Researcher: The target is a ferrous iron transporter FeoA-like domain-containing protein from Gammaproteobacteria.

Target sequence: MNAQKEVTPLDRLDVGTQARIAEIHGDRAMARRLLSLGLRVGSEISVVQHRKRGVVVASAGTRVALGACIADKLLMQTIDNH

Starting antibody Fv, numbered sequentially along its heavy (H:) and light (L:) chains: VH: EVKLLESGPGLVQPSQTLSLTCTVSGFSRKSYDDSWVRQPPGKGLEWIAAIYYDGDKDYNSALKSRLSINRDTSKSQVFLKMNSLQTEDTAIYFCTRDPFNSSPAYWGPGTMVTVSS VL: DIQMTQSPPSLSASLGDKVTITCQASQDLGFHLAWYQQKPGKAPRQLIRYISYLQLGTPSRFSGSGSGRDFSFSISNVASEDIASYYCLQDKDGMTFGAGTKLEIK

Structure prediction before any mutation:
């Protein structure tokens, strides 16, 4: 079932999940766009809410709204925060 | 060991209603999605319906008017009902499960349904 | 609805060959693309999910790649046990299988 690490696209994470960006699927333009929002591989986020066309996450004390076409390109590793 | 097992009537007549049951054993996760997939003899795979971890349902748009998917969590069972059967509904019907809100990871062996007069 | 166009419908290879199967989606799928193997008389088995993530027990000679709407699945060093039909699946919105590719060994 699990090859090495459990990963899930951002658009499939439940509200309240804390996770780290493991992979960004896309080109340099996508990576730069996300970096301008403070997001890169290794960034920790929590899922705040789902919206019709995307997801809202909390990152570094701010909230960022991500469209569906961005959220389905971020592969996330869930963080255990006991 | 996770096992999925489909059961159904085998042979049915046109216009009748198909009722299929999938019984799952050896599965310990509390969150999961279930689906039904069929395969007509000699042909490809066709997704039919899903019931998601939160109870939401989704149907193949071409078949939606004839389908109903339901679940009994206490018995670890998933049900498919299909009305107004036609001969082209003849297929092997597979039950599937996934614990990660993703594409089907676990599959049953399938059950053959033949629609014939 | 998302449509999936899989090519080729059939493929004949010699042992040791590399073969490639493609799928094209009618919409951008993000990571929501998987590959299944179905041996004759058996249920399908998931080989790859999230475009390129090999599932437990999948030999490393299998690989997946692609992005957006265009995806590829490859088998390096084809072996006799690879005789099967192969299907892509999108699960971005509902589910849609490709039409399948039957692999035969010469």
């Amino acid at each position: 079932m699990n090859a090495q690490k459990e990963v899930t696209p951002l658009d499939r994470l439940d509200v309240g999940t804390q996770a780290r960006i493991a992979e960004i699927h896309g080109d340099r333009a996508m990576a730069r766009r996300l970096l301008s929002l403070g997001l890169r591989v290794g960034s920790e986020i929590s899922v705040v809410q789902h919206r019709k066309r995307g997801v809202v996450v909390a990152s570094a004390g701010t909230r960022v709204a991500l469209g569906a076409c961005i959220a389905d390109k971020l592969l996330m590793q869930t963080i255990d925060n006991h | 060991e996770v096992k999925l097992l489909e059961s159904g009537p085998g042979l049915v007549q046109p216009s009748q209603t198909l009722s299929l049951t999938c019984t799952v054993s050896g599965f310990s996760r509390k969150s999961y999605d279930d689906s039904w997939v069929r395969q007509p003899p000699g042909k490809g795979l066709e997704w039919i319906a899903a019931i998601y971890y939160d109870g939401d349902k989704d149907y193949n748009s071409a078949l939606k008017s004839r389908l109903s998917i339901n679940r009994d969590t206490s018995k670890s069972q998933v049900f498919l009902k299909m009305n107004s059967l036609q001969t082209e509904d003849t297929a092997i019907y597979f039950c599937t499960r996934d614990p990660f809100n993703s594409s089907p990871a676990y599959w049953g062996p399938g059950t053959m349904v033949t629609v014939s007069s | 609805d998302i449509q999936m166009t899989q090519s080729p419908p059939s493929l004949s290879a010699s042992l040791g060959d590399k073969v490639t199967i493609t799928c094209q989606a009618s919409q951008d799928l993000g990571f929501h693309l998987a590959w299944y193997q179905q041996k004759p008389g058996k249920a399908p088995r998931q080989l790859i999910r999230y475009i390129s993530y090999l599932q437990l027990g999948t030999p490393s000679r299998f690989s997946g790649s692609g992005s957006g709407r265009d995806f590829s699945f490859s088998i390096s060093n084809v072996a006799s046990e690879d005789i099967a039909s192969y299907y892509c699946l999108q699960d971005k919105d509902g589910m849609t299988f490709g039409a399948g590719t039957k692999l035969e060994i010469k």

Modeller: All structures and binding effects here are a model's predictions, presumably fair guesses but not measurements.

Researcher: The first candidate is H:Y106→H, in CDR-H3. What does the tyrosine touch?

Modeller: It has no stable contact with the target, and predicted binding is essentially unchanged. Histidine makes none either, which probably explains the indifference. The starting design remains the reference.

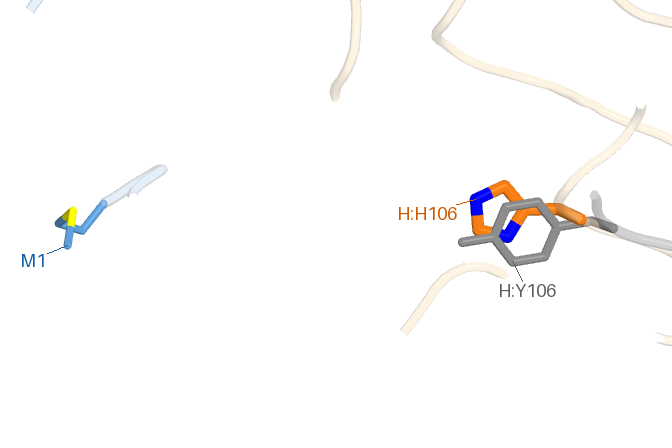
H:Y106→H near target M1, with the old side chain gray, the new one orange and target residues blue. Only one of the repeated predictions is pictured each time, with dashes for its possible hydrogen bonds; the description keeps to bonds found in a majority of the models.

Researcher: What about H:F100→I, in the same loop?

Modeller: The phenylalanine lies against target E6. This candidate is predicted to bind much more weakly, and no reliable binding pose emerges. A branched isoleucine may be unable to replace the ring's broad, flat surface, or may alter the loop's shape. We keep phenylalanine.

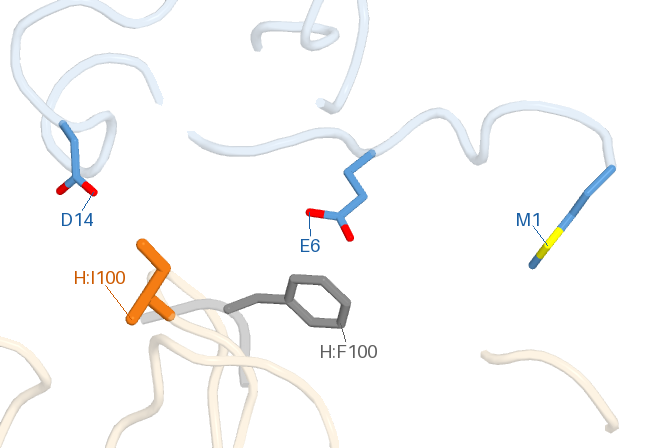
H:F100→I with target M1, E6 and D14.

Researcher: And H:Y106→Q together with L:L29→R?

Modeller: H:Y106 has no lasting contact, while L:L29 in CDR-L1 grazes target D72. Predicted binding is far weaker. Glutamine stays clear of the target, and arginine only grazes D72. L:K92 settles against D72 but loses its salt bridge to target D11, and H:N101 loses its backbone hydrogen bond to target R12. Since histidine is tolerated at H:106, I suspect the arginine disturbs its loop, though the pair leaves that open.

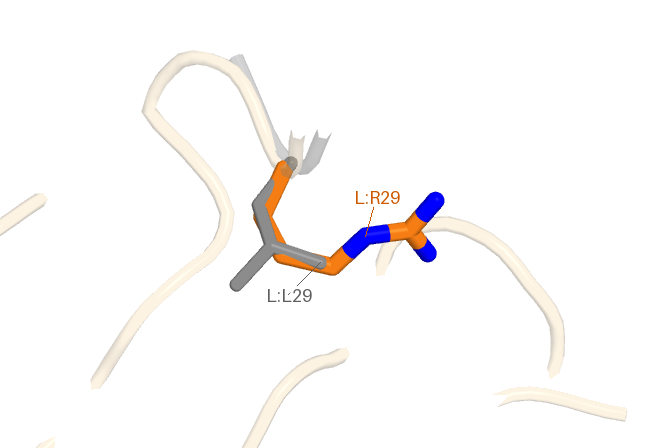
Close-up of L:L29→R.

Researcher: What happens with H:F100→Y plus L:F31→I?

Modeller: H:F100 rests on target E6. L:F31, in CDR-L1, nestles among target E23, H25, K73, L74 and L75, with a backbone-to-backbone hydrogen bond to D72. The pair is predicted to bind about as tightly as the reference, which stays.

Tyrosine retains the ring contact and adds a hydrogen bond to E6. Isoleucine keeps the backbone bond and touches target P9, H25 and L75, while L:I51, L:G66 and L:S67 let go of H25. Both mutations may be conservative enough to pass, or a gain may mask a loss.

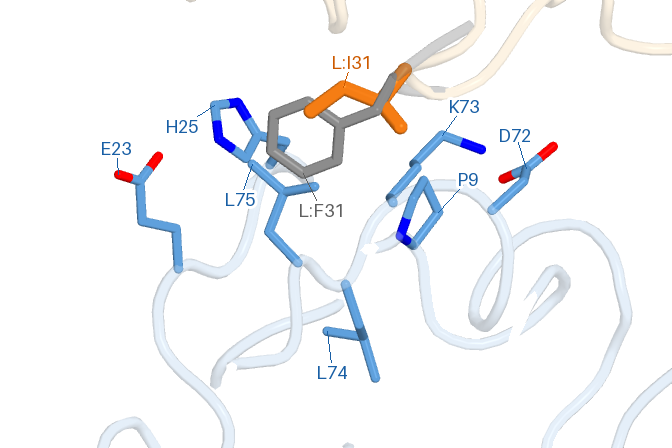
L:F31→I with target P9, E23, H25, D72, K73, L74 and L75.

Researcher: Suppose we combine L:F31→G and L:H32→F.

Modeller: L:F31 covers that same patch, and L:H32 sits against target P9, D11 and R12, hydrogen bonding to D11. Predicted binding is much weaker, with no dependable pose. Glycine removes a large hydrophobic side chain, and phenylalanine cannot supply histidine's hydrogen bond. Either could be responsible.

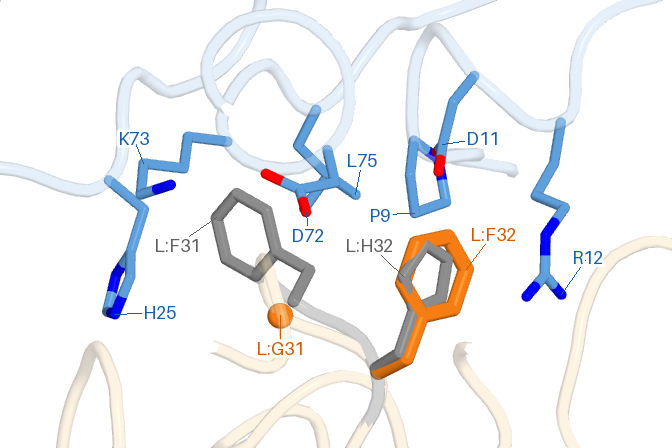
L:F31→G and L:H32→F overlaid on the reference pose, with target P9, D11, R12, H25, D72, K73 and L75.

Researcher: How about H:Y52→K, in CDR-H2?

Modeller: That tyrosine makes no consistent target contact. The candidate is predicted to bind more tightly and becomes the reference. The contacts don't explain why: lysine lands near the similarly positive target R12, and the salt bridge from L:K92 to target D11 disappears.

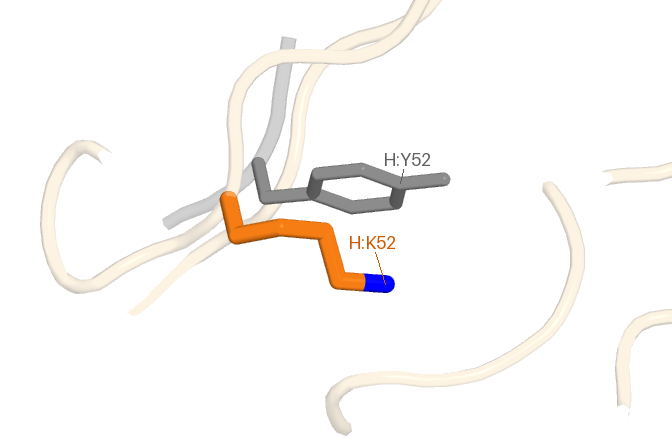
Close-up of H:Y52→K.

Researcher: What does L:L54→Y do in CDR-L2?

Modeller: The leucine has no regular contact with the target. With tyrosine, predicted binding is weaker, so leucine stays. The new ring just brushes target A3. It may fit the loop less well, but the contacts show no clear cause.

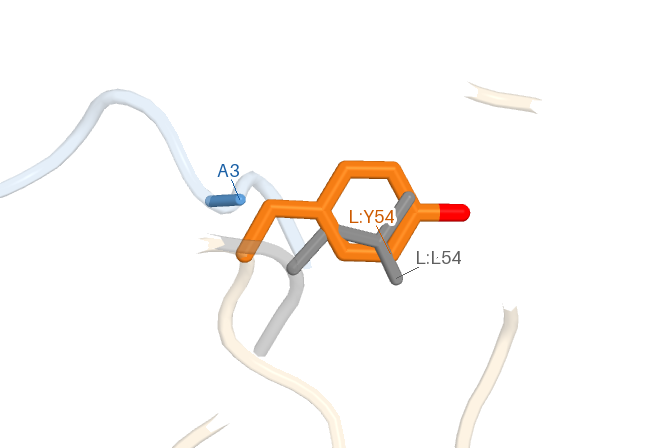
L:L54→Y with target A3.

Researcher: And H:S31→Y with L:L29→V?

Modeller: H:S31, in CDR-H1, lightly touches target D14, as L:L29 does target D72. This pair is predicted to bind more weakly and is set aside. Tyrosine makes no stable contact, and valine still only skims D72. L:K92 even regains its salt bridge to target D11 and leans on D72, so the contacts account poorly for the decline.

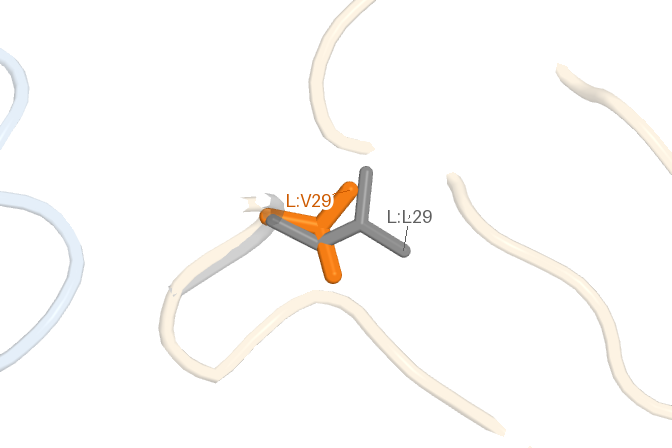
Close-up of L:L29→V.

Researcher: What about H:S31→K paired with L:K92→S?

Modeller: H:S31 is at the fringe of target D14. L:K92, in CDR-L3, has a salt bridge to target D72 and a backbone hydrogen bond to target R12. Predicted binding is stronger, and both mutations join H:K52 in the reference.

H:K31 forms a salt bridge with D14, L:S92 merely brushes R12, and H:K52 no longer sits close to R12. A long, positive side chain plausibly suits the acidic D14 better than serine or tyrosine does. Fewer positive charges around R12 might also help, so neither mutation can take sole credit.

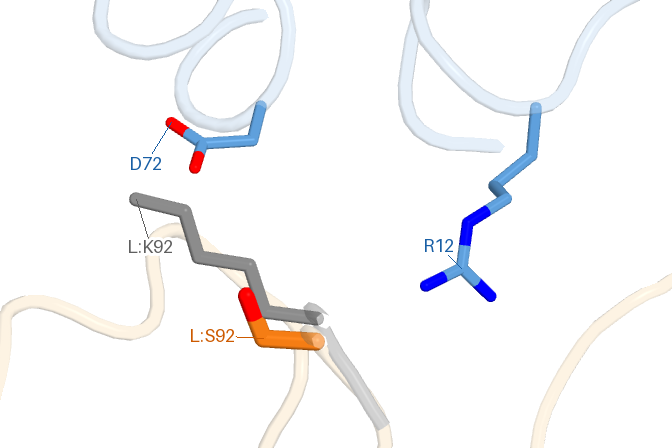
L:K92→S with target R12 and D72.

Researcher: What if we make L:G30→R?

Modeller: This CDR-L1 glycine makes only glancing contact with target D72 and K73. The candidate is predicted to bind far more weakly. Arginine hydrogen bonds to the backbone of target H25, but the antibody shifts. H:K30 now meets target D14, and H:K31 meets target R12 and H50. Gone are the bonds from H:K31 and H:Y53 to D14, and from the H:N101 backbone to R12. The original pose probably has little room for a bulky, positive side chain beside K73.

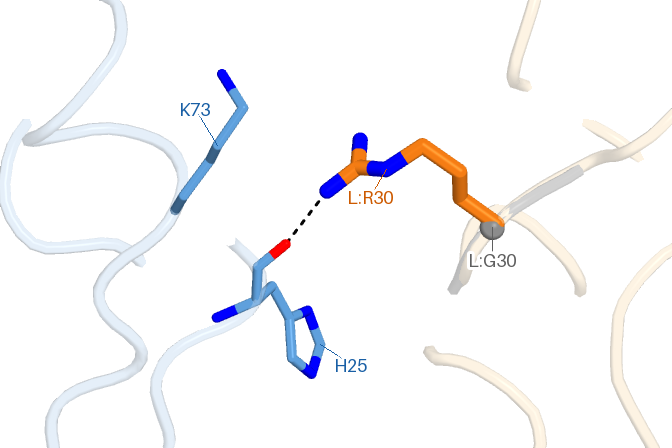
L:G30→R with target H25 and K73, the reference binder overlaid on the candidate's pose.

Researcher: How do L:Y50→N and L:S92→N fare together?

Modeller: L:Y50, in CDR-L2, lies across target V7, P9 and L75, while L:S92 hardly reaches target R12. Predicted binding is much weaker, and the model cannot place the antibody with confidence. A small polar asparagine would cover those hydrophobic residues poorly. That makes L:50 the likelier cause, although it isn't changed alone.

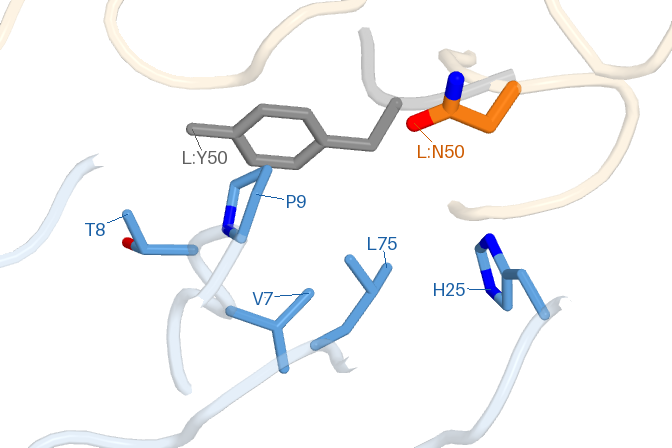
L:Y50→N with target V7, T8, P9, H25 and L75.

Researcher: And H:R29→K, in CDR-H1?

Modeller: The arginine forms a salt bridge with target E6. With lysine, the antibody is predicted to bind much more weakly. Lysine finds no steady partner, and the pose moves. L:F31 gains contact with target P9 and D72, and L:H32 bonds to the D72 backbone, but H:Y53 loses its bond to target D14 and H:N101 loses its hold on target R12. Charge alone seems insufficient here: arginine's longer reach and forked hydrogen-bonding tip may be what secures E6.

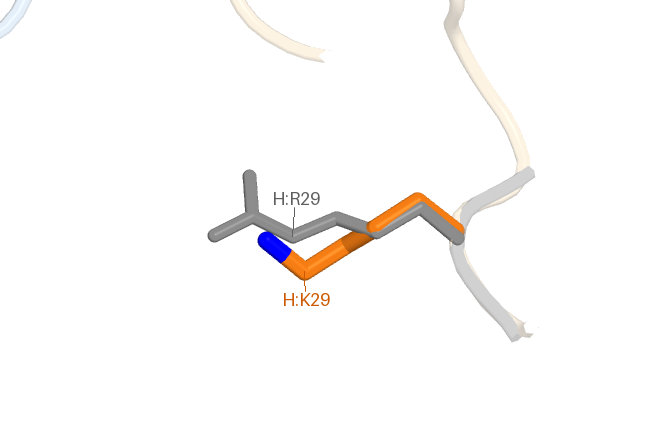
H:R29→K, with the reference binder overlaid on the candidate's pose.

Researcher: What about L:G30→A combined with L:Y50→S?

Modeller: L:G30 skims target D72 and K73, and L:Y50 covers target V7, P9 and L75. Predicted binding is far weaker, without a trustworthy pose. Serine would leave the hydrophobic patch exposed, much as asparagine would. Alanine might also crowd a position that rejects arginine, so the two effects can't be separated.

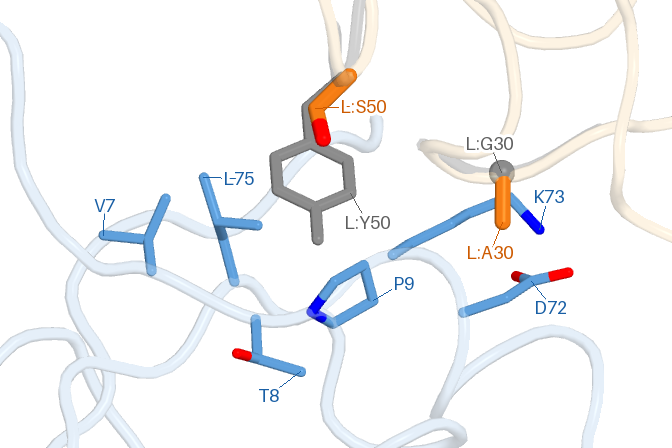
L:G30→A and L:Y50→S overlaid on the reference pose, with target V7, T8, P9, D72, K73 and L75.

Researcher: What does H:Y53→F do?

Modeller: This CDR-H2 tyrosine rests against target D14 and hydrogen bonds to it. Predicted binding is about the same, and the reference keeps tyrosine. Phenylalanine has no persistent target contact, while L:F31 picks up target P9. The hydrogen bond seems dispensable, perhaps because H:K31 also serves D14.

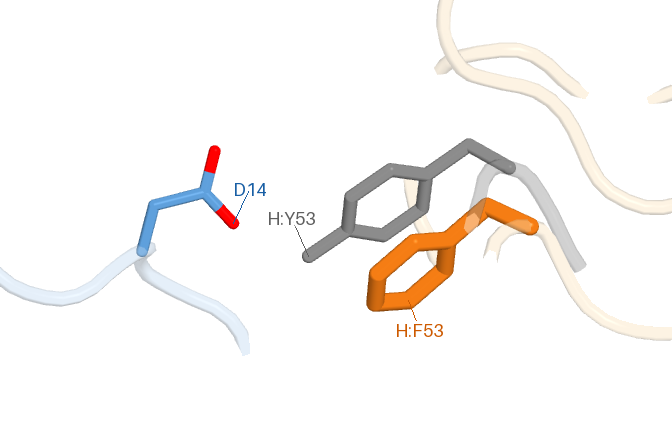
H:Y53→F with target D14.

Researcher: And L:H32→E?

Modeller: The histidine fits against target P9, D11 and R12 and hydrogen bonds to D11. Glutamate is predicted to bind much more weakly, and no convincing pose is found. It would put a negative charge beside D11 and remove the ring, which probably outweighs any attraction to R12.

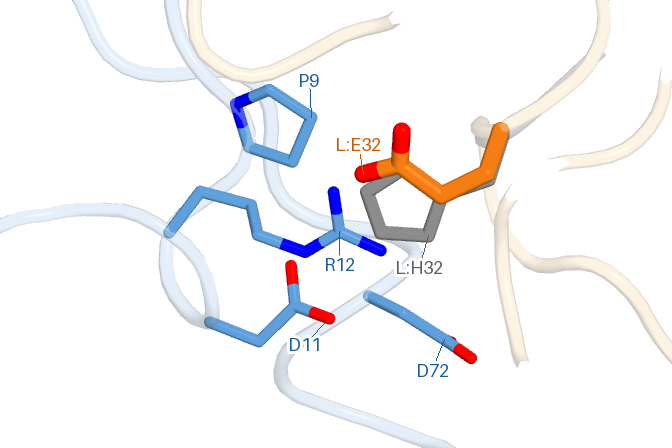
L:H32→E overlaid on the reference pose, with target P9, D11, R12 and D72.

Researcher: What about a neutral side chain there, L:H32→Q?

Modeller: It replaces the same contacts with target P9, D11 and R12, and predicted binding is again far weaker. Glutamine makes no lasting contact, and the antibody repositions. H:D33 forms a salt bridge with R12, H:Y53 leans on R12, and H:K31 reaches target H50. Meanwhile H:K31 and H:Y53 lose their bonds to target D14, and H:N101 its backbone bond to R12. So repulsion can't be the whole story. The site appears to need a compact ring that can also hydrogen bond, which fits the earlier phenylalanine pair too.

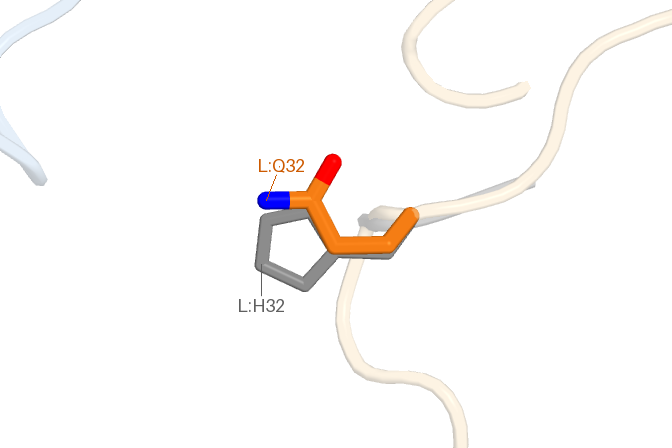
L:H32→Q, with the reference binder overlaid on the candidate's pose.

Researcher: How does L:F31→N do?

Modeller: The phenylalanine contacts target E23, H25, K73, L74 and L75, and its backbone bonds to that of D72. This candidate is predicted to bind far more weakly, with no settled pose. Asparagine could in principle keep the backbone bond, so the loss of hydrophobic surface is the likely problem.

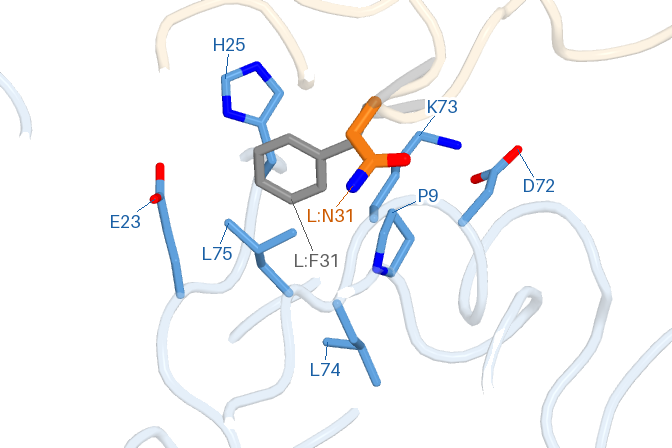
L:F31→N overlaid on the reference pose, with target P9, E23, H25, D72, K73, L74 and L75.

Researcher: And L:F31→L?

Modeller: We start from the same phenylalanine, spanning target E23, H25 and K73 to L75. Predicted binding is stronger, and this becomes the reference.

Leucine keeps the backbone bond to target D72 and fits against P9, H25, D72, K73 and L75. As with isoleucine, L:I51, L:G66 and L:S67 release H25, so those contacts look expendable. Leucine is similar in size to asparagine but nonpolar, which supports a need for hydrophobic packing. It may also seat itself toward P9 more comfortably than the rigid ring.

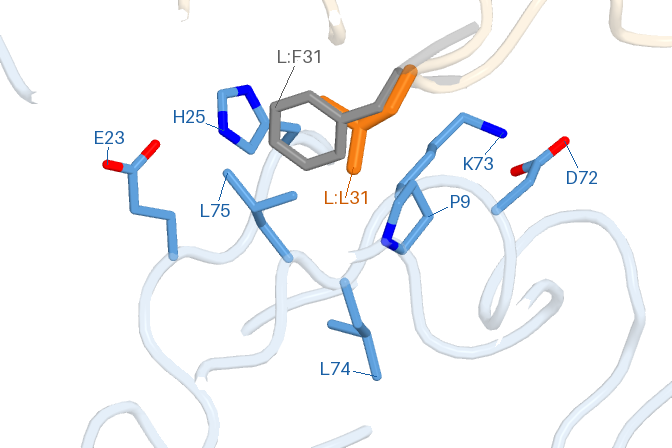
L:F31→L with target P9, E23, H25, D72, K73, L74 and L75.

Researcher: Which design comes out best overall?

Modeller: That one, carrying H:S31→K, H:Y52→K, L:F31→L and L:K92→S. It is predicted to bind much more tightly than the start, with a confidently modelled interface.

Its sequence is: VH: EVKLLESGPGLVQPSQTLSLTCTVSGFSRKKYDDSWVRQPPGKGLEWIAAIKYDGDKDYNSALKSRLSINRDTSKSQVFLKMNSLQTEDTAIYFCTRDPFNSSPAYWGPGTMVTVSS VL: DIQMTQSPPSLSASLGDKVTITCQASQDLGLHLAWYQQKPGKAPRQLIRYISYLQLGTPSRFSGSGSGRDFSFSISNVASEDIASYYCLQDSDGMTFGAGTKLEIK

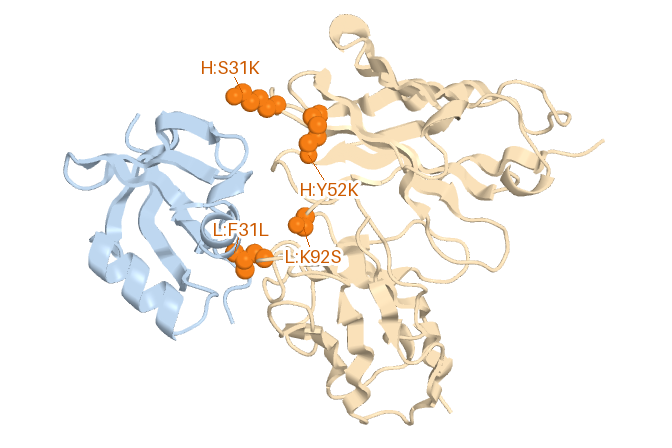
The whole final complex, with the target pale blue, the binder pale orange and side chains that differ from the start as orange spheres.

Researcher: So what does this target want from a binder?

Modeller: The predictions favor hydrophobic cover around target V7, P9 and L75. Leucine does best at L:31. Tyrosine looks important at L:50, though its replacements come only in pairs. L:Y53, never varied, adds to that cover and hydrogen bonds to target E23.

Around this patch, they favor specific polar partners: histidine at L:32 for target D11, arginine at H:29 for target E6, and probably lysine at H:31 for target D14. Target R12 is held by H:N101 and L:D91, and target K73 pairs with L:D28, though none of those binder positions is probed. Lysine at H:52 is favored for no evident reason, and serine at L:92 is supported only alongside H:K31.

They also favor keeping an aromatic ring at H:100, glycine at L:30, and leucine at L:29 and L:54, while H:106 and the hydroxyl of H:Y53 allow some freedom. They argue against small or polar residues on the hydrophobic patch, bulk at L:30, replacing L:H32, and assuming that lysine can stand in for H:R29.